The target is a GNAT family N-acetyltransferase from a Leptospiraceae bacterium.

Target sequence: MEIHIRTYREMLASFSERDLVCTLGQLYHRAVHAIDSAIYSDREKQAWSPEPPGLDWTQRFRDAPPWIALQKERIIGFMNLQKDAHIDLAFVDPEFQRQGISEKLYRCVEQEARNRNLNHLSVDASHIARPFFEKHGFKVLRKNRVLRNGCVLINFSLEKVLH

Starting minibinder: SDEEDRRRFLEFAREKFPDPEERRRFLEFAREVYPDPELYRRYPELPYSQYLRQLRRERGDYPDRSYPVALL

Predicted starting complex, target first:
């Protein structure tokens, strides 16, 4: 089946904002908890996402509206770009991974960064996401230890200069 | 030129961090994180944005918006 990319605004023609925000939050939660426990333990995944984000994420999506990947009418991934050139959120449904979805989303984000005349992109990537961004020309700047919900989580600051 | 880029970078740092001790910490951060001085001098917003994110991490002031990216 074909994968289609739509903007957050385009999705509001077919979804109430409440339903869209909650669906994206549930996708985020499922993606975190589907990570192999050998990479992030169950305790680490619980600390990362203790419950699906709800309507408290509405403003987050309004501030940096994501591109949304769909197959048929199922939302299967999303990725956004903040005003400071930071990729805040990048998630793919665990049942649809390794099917080029991240690539399609990233291409939209990079094109938008170029349209805004940004000279770089940055992201804080998990162990899982790091190889994807490195493949697209991001460089690892540092390893981070982030305290979240009483647990220390590891991620990596990555950055790419745009020409 | 390299000297001109260095001068502009130091001026940027003075604007963002008027306090000399804070400015010194920022300059040390930029040097530690970016091995190529030409890069951060040419694009001072790179080390600046990263430094602000680092400060938030150190303070434990890490709101819900700063989750690790997870692509599979």
């Amino acid at each position: 089946m074909e994968i289609h990319i739509r903007t957050y605004r385009e999705m509001l023609a077919s979804f109430s904002e409440r339903d869209l925000v909650c669906t994206l939050g549930q996708l985020y939660h499922r993606a975190v908890h589907a990570i192999d426990s050998a990479i992030y333990s169950d305790r680490e995944k619980q600390a990362w996402s203790p419950e699906p984000p709800g309507l408290d994420w509405t403003q987050r999506f309004r501030d940096a509206p994501p591109w949304i990947a769909l197959q048929k009418e199922r939302i299967i991934g999303f990725m956004n770009l903040q005003k400071d050139a930071h990729i805040d959120l990048a998630f793919v449904d665990p049942e649809f991974q390794r099917q080029g979805i991240s690539e399609k989303l990233y291409r939209c984000v990079e094109q938008e960064a170029r349209n805004r005349n940004l000279n770089h992109l940055s992201v804080d990537a998990s162990h899982i996401a790091r190889p994807f961004f490195e493949k697209h020309g991001f460089k690892v700047l540092r390893k981070n230890r982030v305290l979240r919900n009483g647990c220390v989580l590891i991620n990596f600051s990555l950055e790419k200069v745009l020409h | 030129s390299d000297e001109e880029d260095r001068r502009r970078f130091l001026e940027f740092a003075r604007e963002k961090f008027p306090d000399p001790e804070e400015r010194r910490r920022f300059l040390e951060f930029a040097r530690e994180v970016y091995p190529d001085p030409e890069l951060y001098r040419r694009y001072p917003e790179l080390p600046y944005s990263q430094y602000l994110r680092q400060l938030r991490r150190e303070r434990g002031d890490y709101p819900d918006r700063s989750y690790p990216v997870a692509l599979l």

Every structure and binding outcome here comes from computational prediction, not measurement.

The first step, Glu45→Phe with Leu46→Phe in the binder's fourth helix, is predicted to render it far less potent at binding than the starting design, which remains our reference. Glu45 ordinarily hydrogen-bonds to target Asn119, while Leu46 rests against target His120 and Glu159. The variant cannot be placed reliably, but two aromatic rings may suit this polar patch poorly.

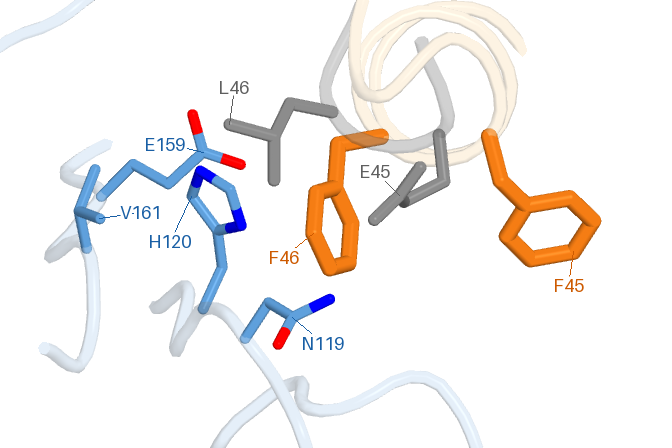
Leu46→Phe and Glu45→Phe, with old side chains gray, new ones orange, and target Asn119, His120, Glu159 and Val161 blue. In every panel, a dashed line is a polar contact in that particular model; the text goes by what most predictions agree on, which may be fewer bonds.

With Arg53→Lys and Leu72→Asn, predicted affinity is far lower than the reference's. Arg53, in helix 4, engages the target through a salt bridge to Asp84, packing against His86 and a hydrogen bond to Ser122; terminal Leu72 touches target Gln97. No dependable pose emerges, though lysine plausibly cannot reproduce everything the guanidinium does.

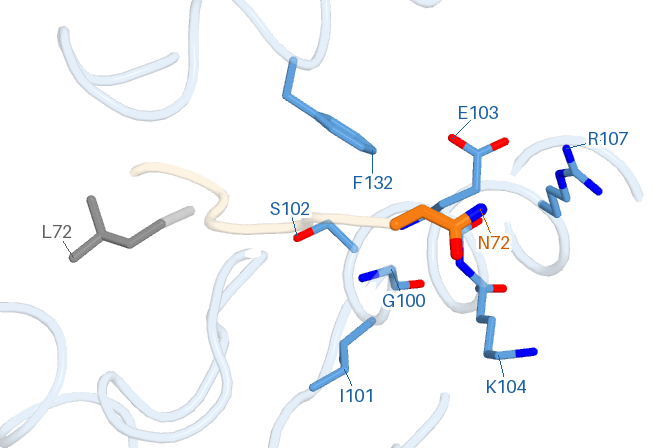
Leu72→Asn, with the variant overlaid on the earlier pose, near target Ser102, Glu103 and Phe132.

Versus the reference, Tyr43→Thr with Asp64→Glu is predicted to bind far worse. Both are loop positions: Tyr43 lies against target Asn119 and Val161, and Asp64 pairs with target Arg148 while its backbone hydrogen-bonds to target Arg60. The variant's placement is too uncertain to show which contacts suffer.

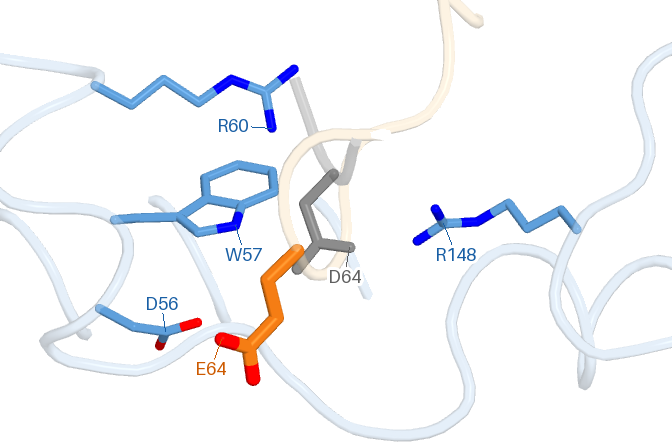
Asp64→Glu beside target Asp56, Trp57, Arg60 and Arg148.

Leu46→His, Pro68→Ser and Val69→His together render the binder far less potent in the prediction. In the reference's tail, Pro68 contacts target Trp48, Ser126 and Asn155, and Val69 nestles among target Ala90, Asp124, Ala125 and Ala129. Histidine may be too large and polar for that niche, but there is no trustworthy pose to check.

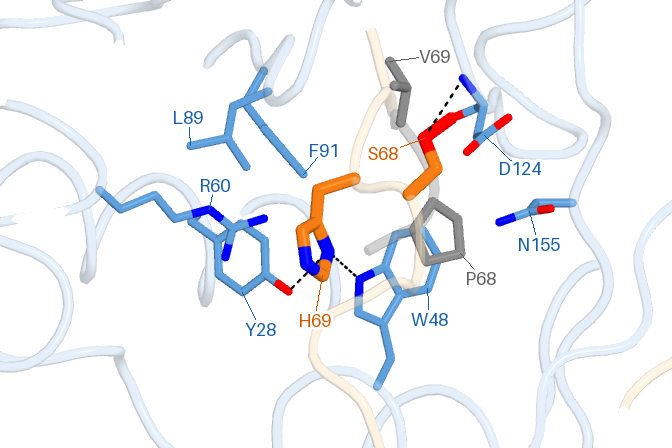
Val69→His and Pro68→Ser among target Trp48, Leu89, Phe91, Asp124 and Asn155.

For Ser49→Asn with Leu71→Met, computed affinity is higher, and this variant becomes the reference. Ser49 in helix 4 has no lasting partner, whereas the longer asparagine hydrogen-bonds to the backbone of target Asp84. Met71 trades leucine's packing on target Ala129, Phe132 and Phe133 for Ala31, Ile35 and Ile128, and makes main-chain hydrogen bonds with target Ala90 and Phe91. Either change could account for the gain.

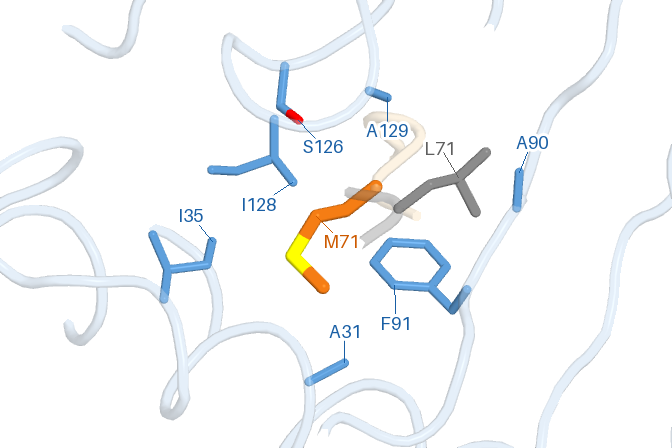
Leu71→Met among target Ala31, Ile35, Ala90, Phe91 and Ile128.

Against this reference, Val33→Gln, Pro63→Glu and Tyr67→Phe give worse modelled binding. In helix 2, Gln33 replaces valine's packing against target Leu141 and Arg142 with a hydrogen bond to Arg142. Position 63 stays unengaged, and Phe67 adds target Ile154 and Asn155 to its neighbours. The lost packing may be the cost, as may binder Arg57 leaving target Asn144 and nearing the like-charged Arg142.

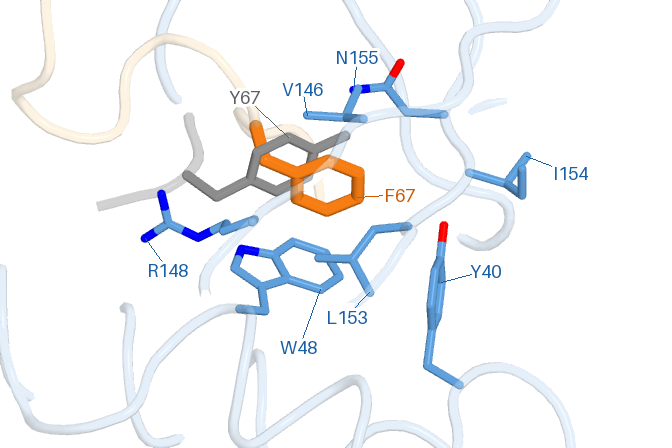
Tyr67→Phe among target Trp48, Val146, Arg148, Ile154 and Asn155.

Val33→Trp, Arg53→Asn and Arg65→Asp are expected to render the binder far less potent. Arg65, in the tail, has no steady contact to lose, but asparagine cannot keep Arg53's salt bridge to target Asp84, and tryptophan might crowd target Leu141. Without a reliable pose, both explanations are conjecture.

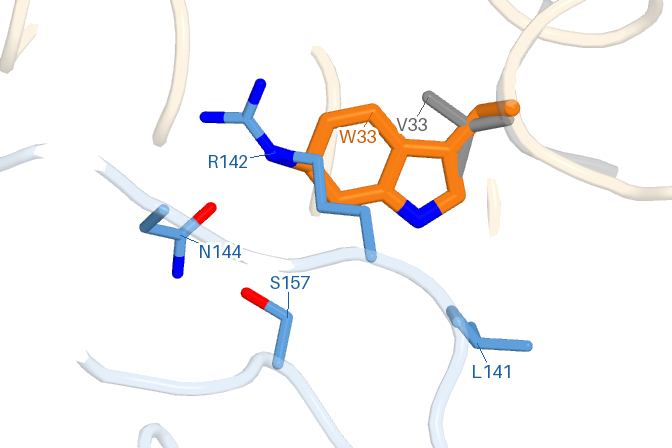
Val33→Trp beside target Leu141, Arg142, Asn144 and Ser157.

With Tyr43→Phe, Leu46→Asn and Arg65→Gln, predicted affinity seems about the same, so the reference stands. Phe43 loses target Val161, and binder Glu45 its bond to target Asn119. However, Asn46 hydrogen-bonds to target Asn119 and His120, and the Gln65 backbone to target Arg148, perhaps balancing the losses.

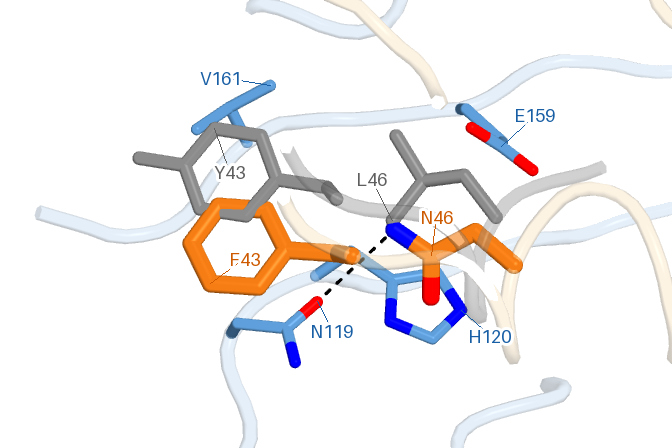
Leu46→Asn and Tyr43→Phe beside target Asn119, His120, Glu159 and Val161.

Versus the reference, the combination of Gln54→Asp, Pro68→Ala and Met71→Thr is predicted to bind better, and is carried forward. Gln54 in helix 4 only grazes target Arg142, whereas aspartate forms a salt bridge with it. Ala68 and Thr71 make light contact, but binder Ala70 gains a main-chain hydrogen bond with target Ala90, and binder Tyr67 reaches target Ile154. The charge pair and the resettled tail may both contribute.

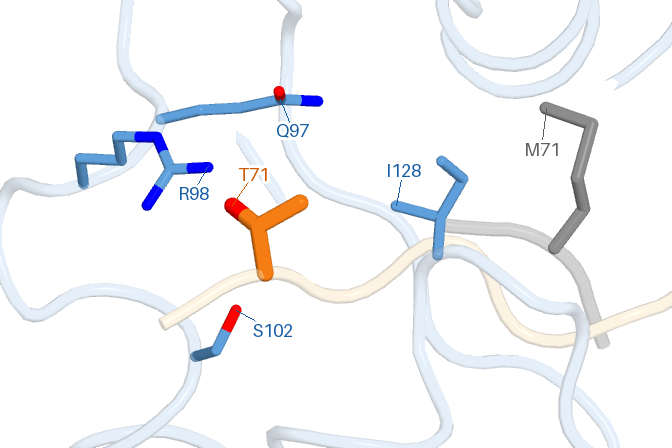
Met71→Thr, with the old binder overlaid on the new pose, near target Gln97, Arg98, Ser102 and Ile128.

The reversions Asn49→Ser, Asp54→Gln and Ala68→Pro render the binder far less potent, as modelled. The hydrogen bonds from position 49 to target Asp84 and His120 disappear, as does the salt bridge to target Arg142. Pro68 packs against target Trp48, yet binder Ala70 loses its bond to target Ala90. Thr71, the only remaining difference from the start, apparently cannot sustain the gains alone.

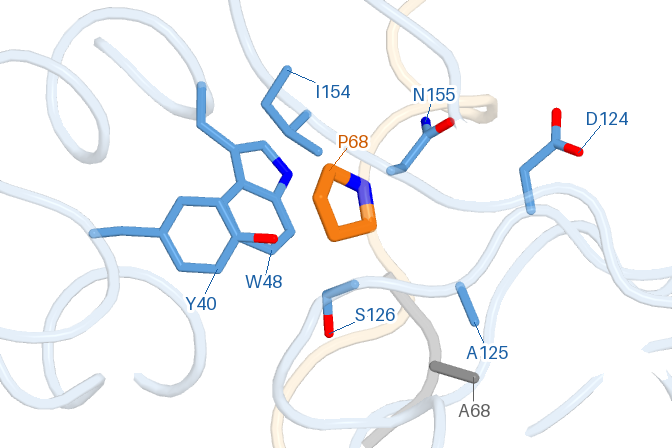
Ala68→Pro, with the old binder overlaid on the new pose, near target Trp48, Ser126 and Asn155.

For Leu39→Tyr with Leu46→Met, computed affinity is higher, giving a new reference. Leu39 in helix 3 hardly reaches target Val161, while tyrosine settles against it. Met46 keeps leucine's contacts with target His120 and Glu159 and also extends to Val161. Fuller cover of this hydrophobic side chain is a likely explanation.

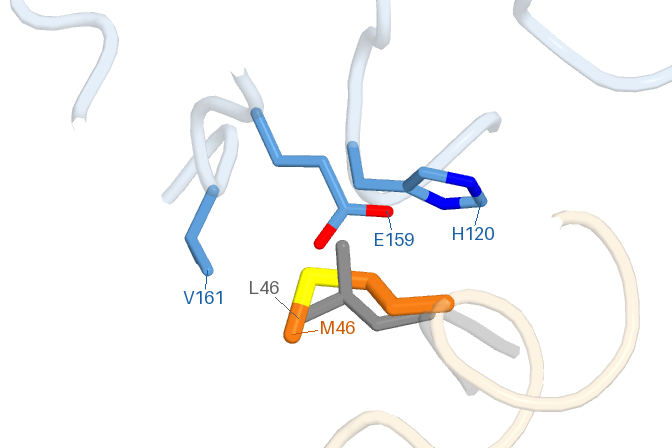
Leu46→Met beside target His120, Glu159 and Val161.

Compared with that reference, Tyr39→Leu with Arg65→Tyr is predicted to bind about equally well, and is not kept. Leu39 draws back from target Val161, and Tyr65, like arginine, merely brushes the target. This hints that Met46 matters more than Tyr39, although the change at 65 clouds the comparison.

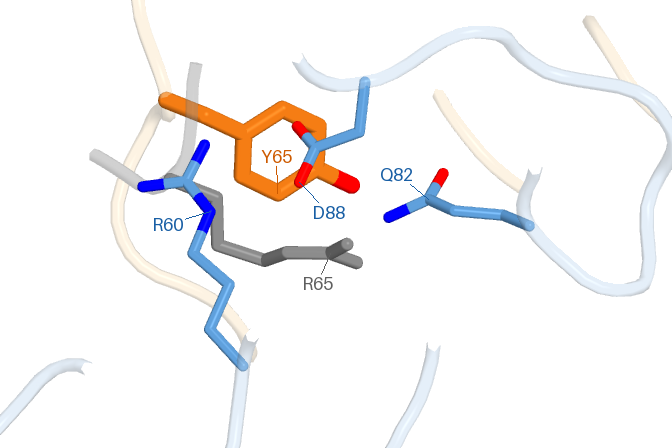
Arg65→Tyr near target Arg60, Gln82 and Asp88.

Arg56→Ala with Arg65→Val is predicted to render the binder less potent. Position 56, in helix 4, has no stable contact either way. Val65 gains packing against target Val146, but binder Tyr67 loses target Tyr40, along with its packing and hydrogen bond to target Ile154. Unsettling Tyr67 may outweigh the new contact.

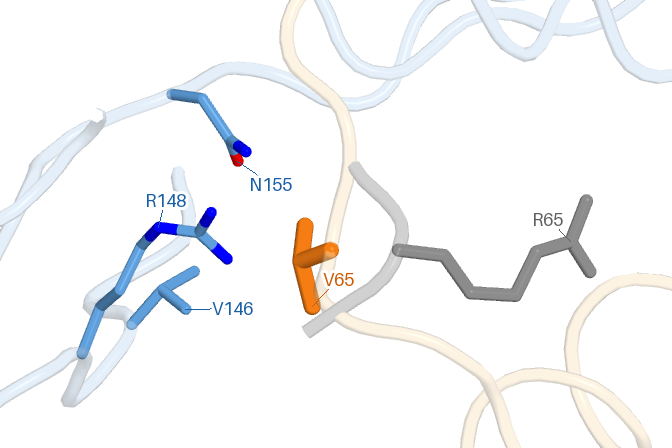
Arg65→Val, with the old binder overlaid on the new pose, near target Val146, Arg148 and Asn155.

With Arg65→Asn, Ser66→Tyr and Thr71→Trp, modelled affinity appears about unchanged, and the reference stays. The Asn65 backbone bonds to target Arg148, and Tyr66 exchanges serine's hold on target Asp88 for packing against Trp57 and Arg148. Trp71 leaves target Ser102, Phe132 and Phe133 for Phe91, Gln97 and Ile128. Its main-chain bond with target Ala90 survives, which may explain why so different a side chain is tolerated.

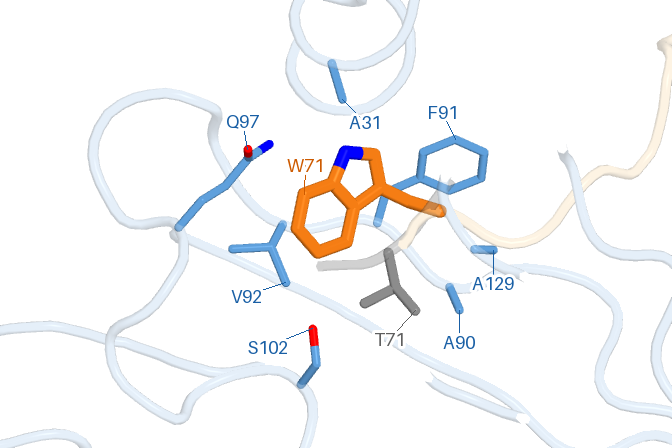
Thr71→Trp among target Ala90, Phe91, Gln97 and Ser102.

Versus the reference, Tyr34→Phe, Ser66→Leu and Leu72→Asn give worse predicted binding. Loop residue Phe34 keeps its packing but lacks the hydroxyl that bonds to target Glu159. Leu66 gives up the hydrogen bond to target Asp88's backbone and touches target Asn155 instead. Asn72 only skims the target, where leucine packs against Gln97 and Ile128. Any of these losses could matter.

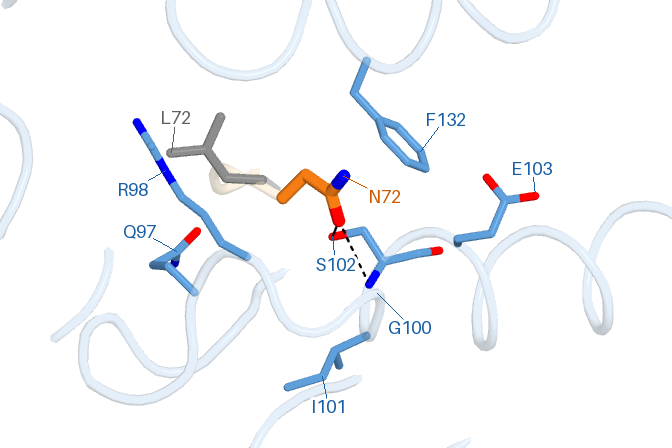
Leu72→Asn near target Gln97, Arg98, Gly100 and Ser102.

Glu45→Asp with Asn49→Ser is computed to render the binder far less potent. Both side chains shorten, and their hydrogen bonds go: from position 45 to target Asn119, and from 49 to target Asp84 and His120. Since an earlier variant loses the Glu45 bond without net harm, and both returns to Ser49 fare badly, I suspect position 49, though no step isolates it.

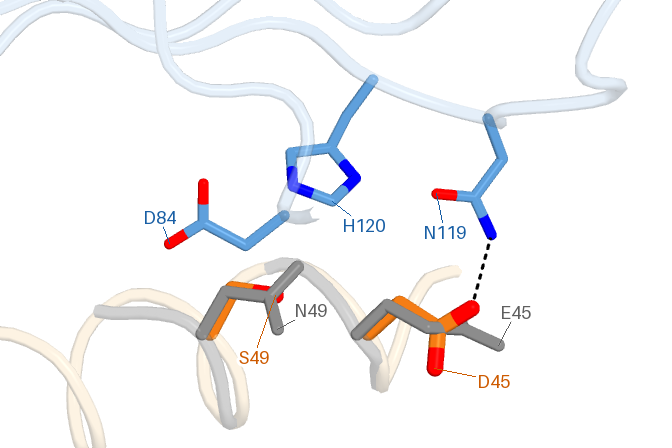
Asn49→Ser and Glu45→Asp beside target Asp84, Asn119 and His120.

For Tyr43→Lys with Asp54→Glu, predicted affinity is far lower than the reference's. Lys43 still lies against target Asn119 and Val161, and Glu54 still pairs with target Arg142, so the direct contacts do not explain the drop. Farther away, binder Tyr67 again lets go of target Ile154, possibly reflecting a shift in how the binder sits.

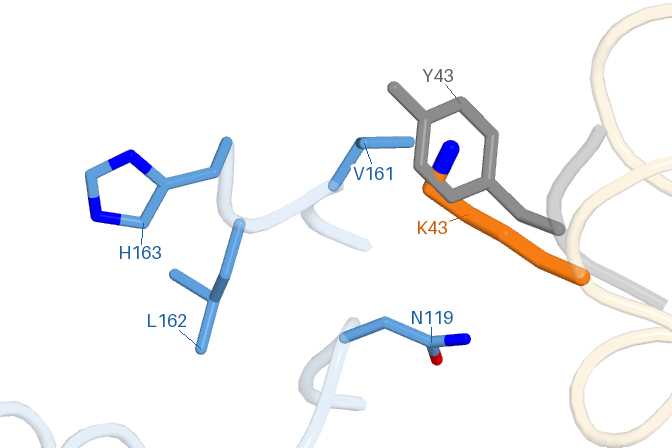
Tyr43→Lys beside target Asn119, Val161, Leu162 and His163.

The best design is therefore the reference carrying Leu39→Tyr, Leu46→Met, Ser49→Asn, Gln54→Asp, Pro68→Ala and Leu71→Thr. It is predicted to bind far better than the start, with a confidently modelled interface.

Final sequence: SDEEDRRRFLEFAREKFPDPEERRRFLEFAREVYPDPEYYRRYPEMPYNQYLRDLRRERGDYPDRSYAVATL

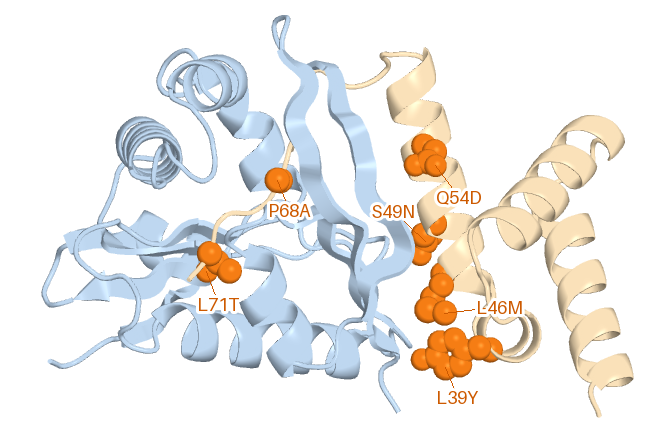
The whole final complex, with the target pale blue, the binder pale orange and side chains that differ from the start as orange spheres.

The predictions favor a binder whose fourth helix matches the target's polar surface: Asn49 hydrogen-bonding to target Asp84 and His120, and Arg53, Asp54 and Arg57 pairing with target Asp84, Arg142 and Asp124, respectively. Alongside, they favor hydrophobic and aromatic cover, with Val33 and Tyr34 on target Leu141, and Met46, Tyr43 and the seemingly dispensable Tyr39 on target Val161.

In the tail, they favor an aromatic Tyr67 against target Trp48 and Ile154, then compact residues at 68 to 70, with the backbone of 69 to 71 hydrogen-bonded to target Asp124, Ser126 and Ala90, and a hydrophobic Leu72 at the end. Binder position 71 accepts quite varied side chains. The changes to avoid, each seen only in combination, are replacing Arg53 or Val33, returning to Ser49 or Pro68, putting phenylalanines at 45 and 46 or histidine at 69, and swapping the ring at 43 for threonine or lysine. Even exchanges of aspartate and glutamate at 45, 54 or 64 accompany large predicted losses, so keeping the charge is no guarantee.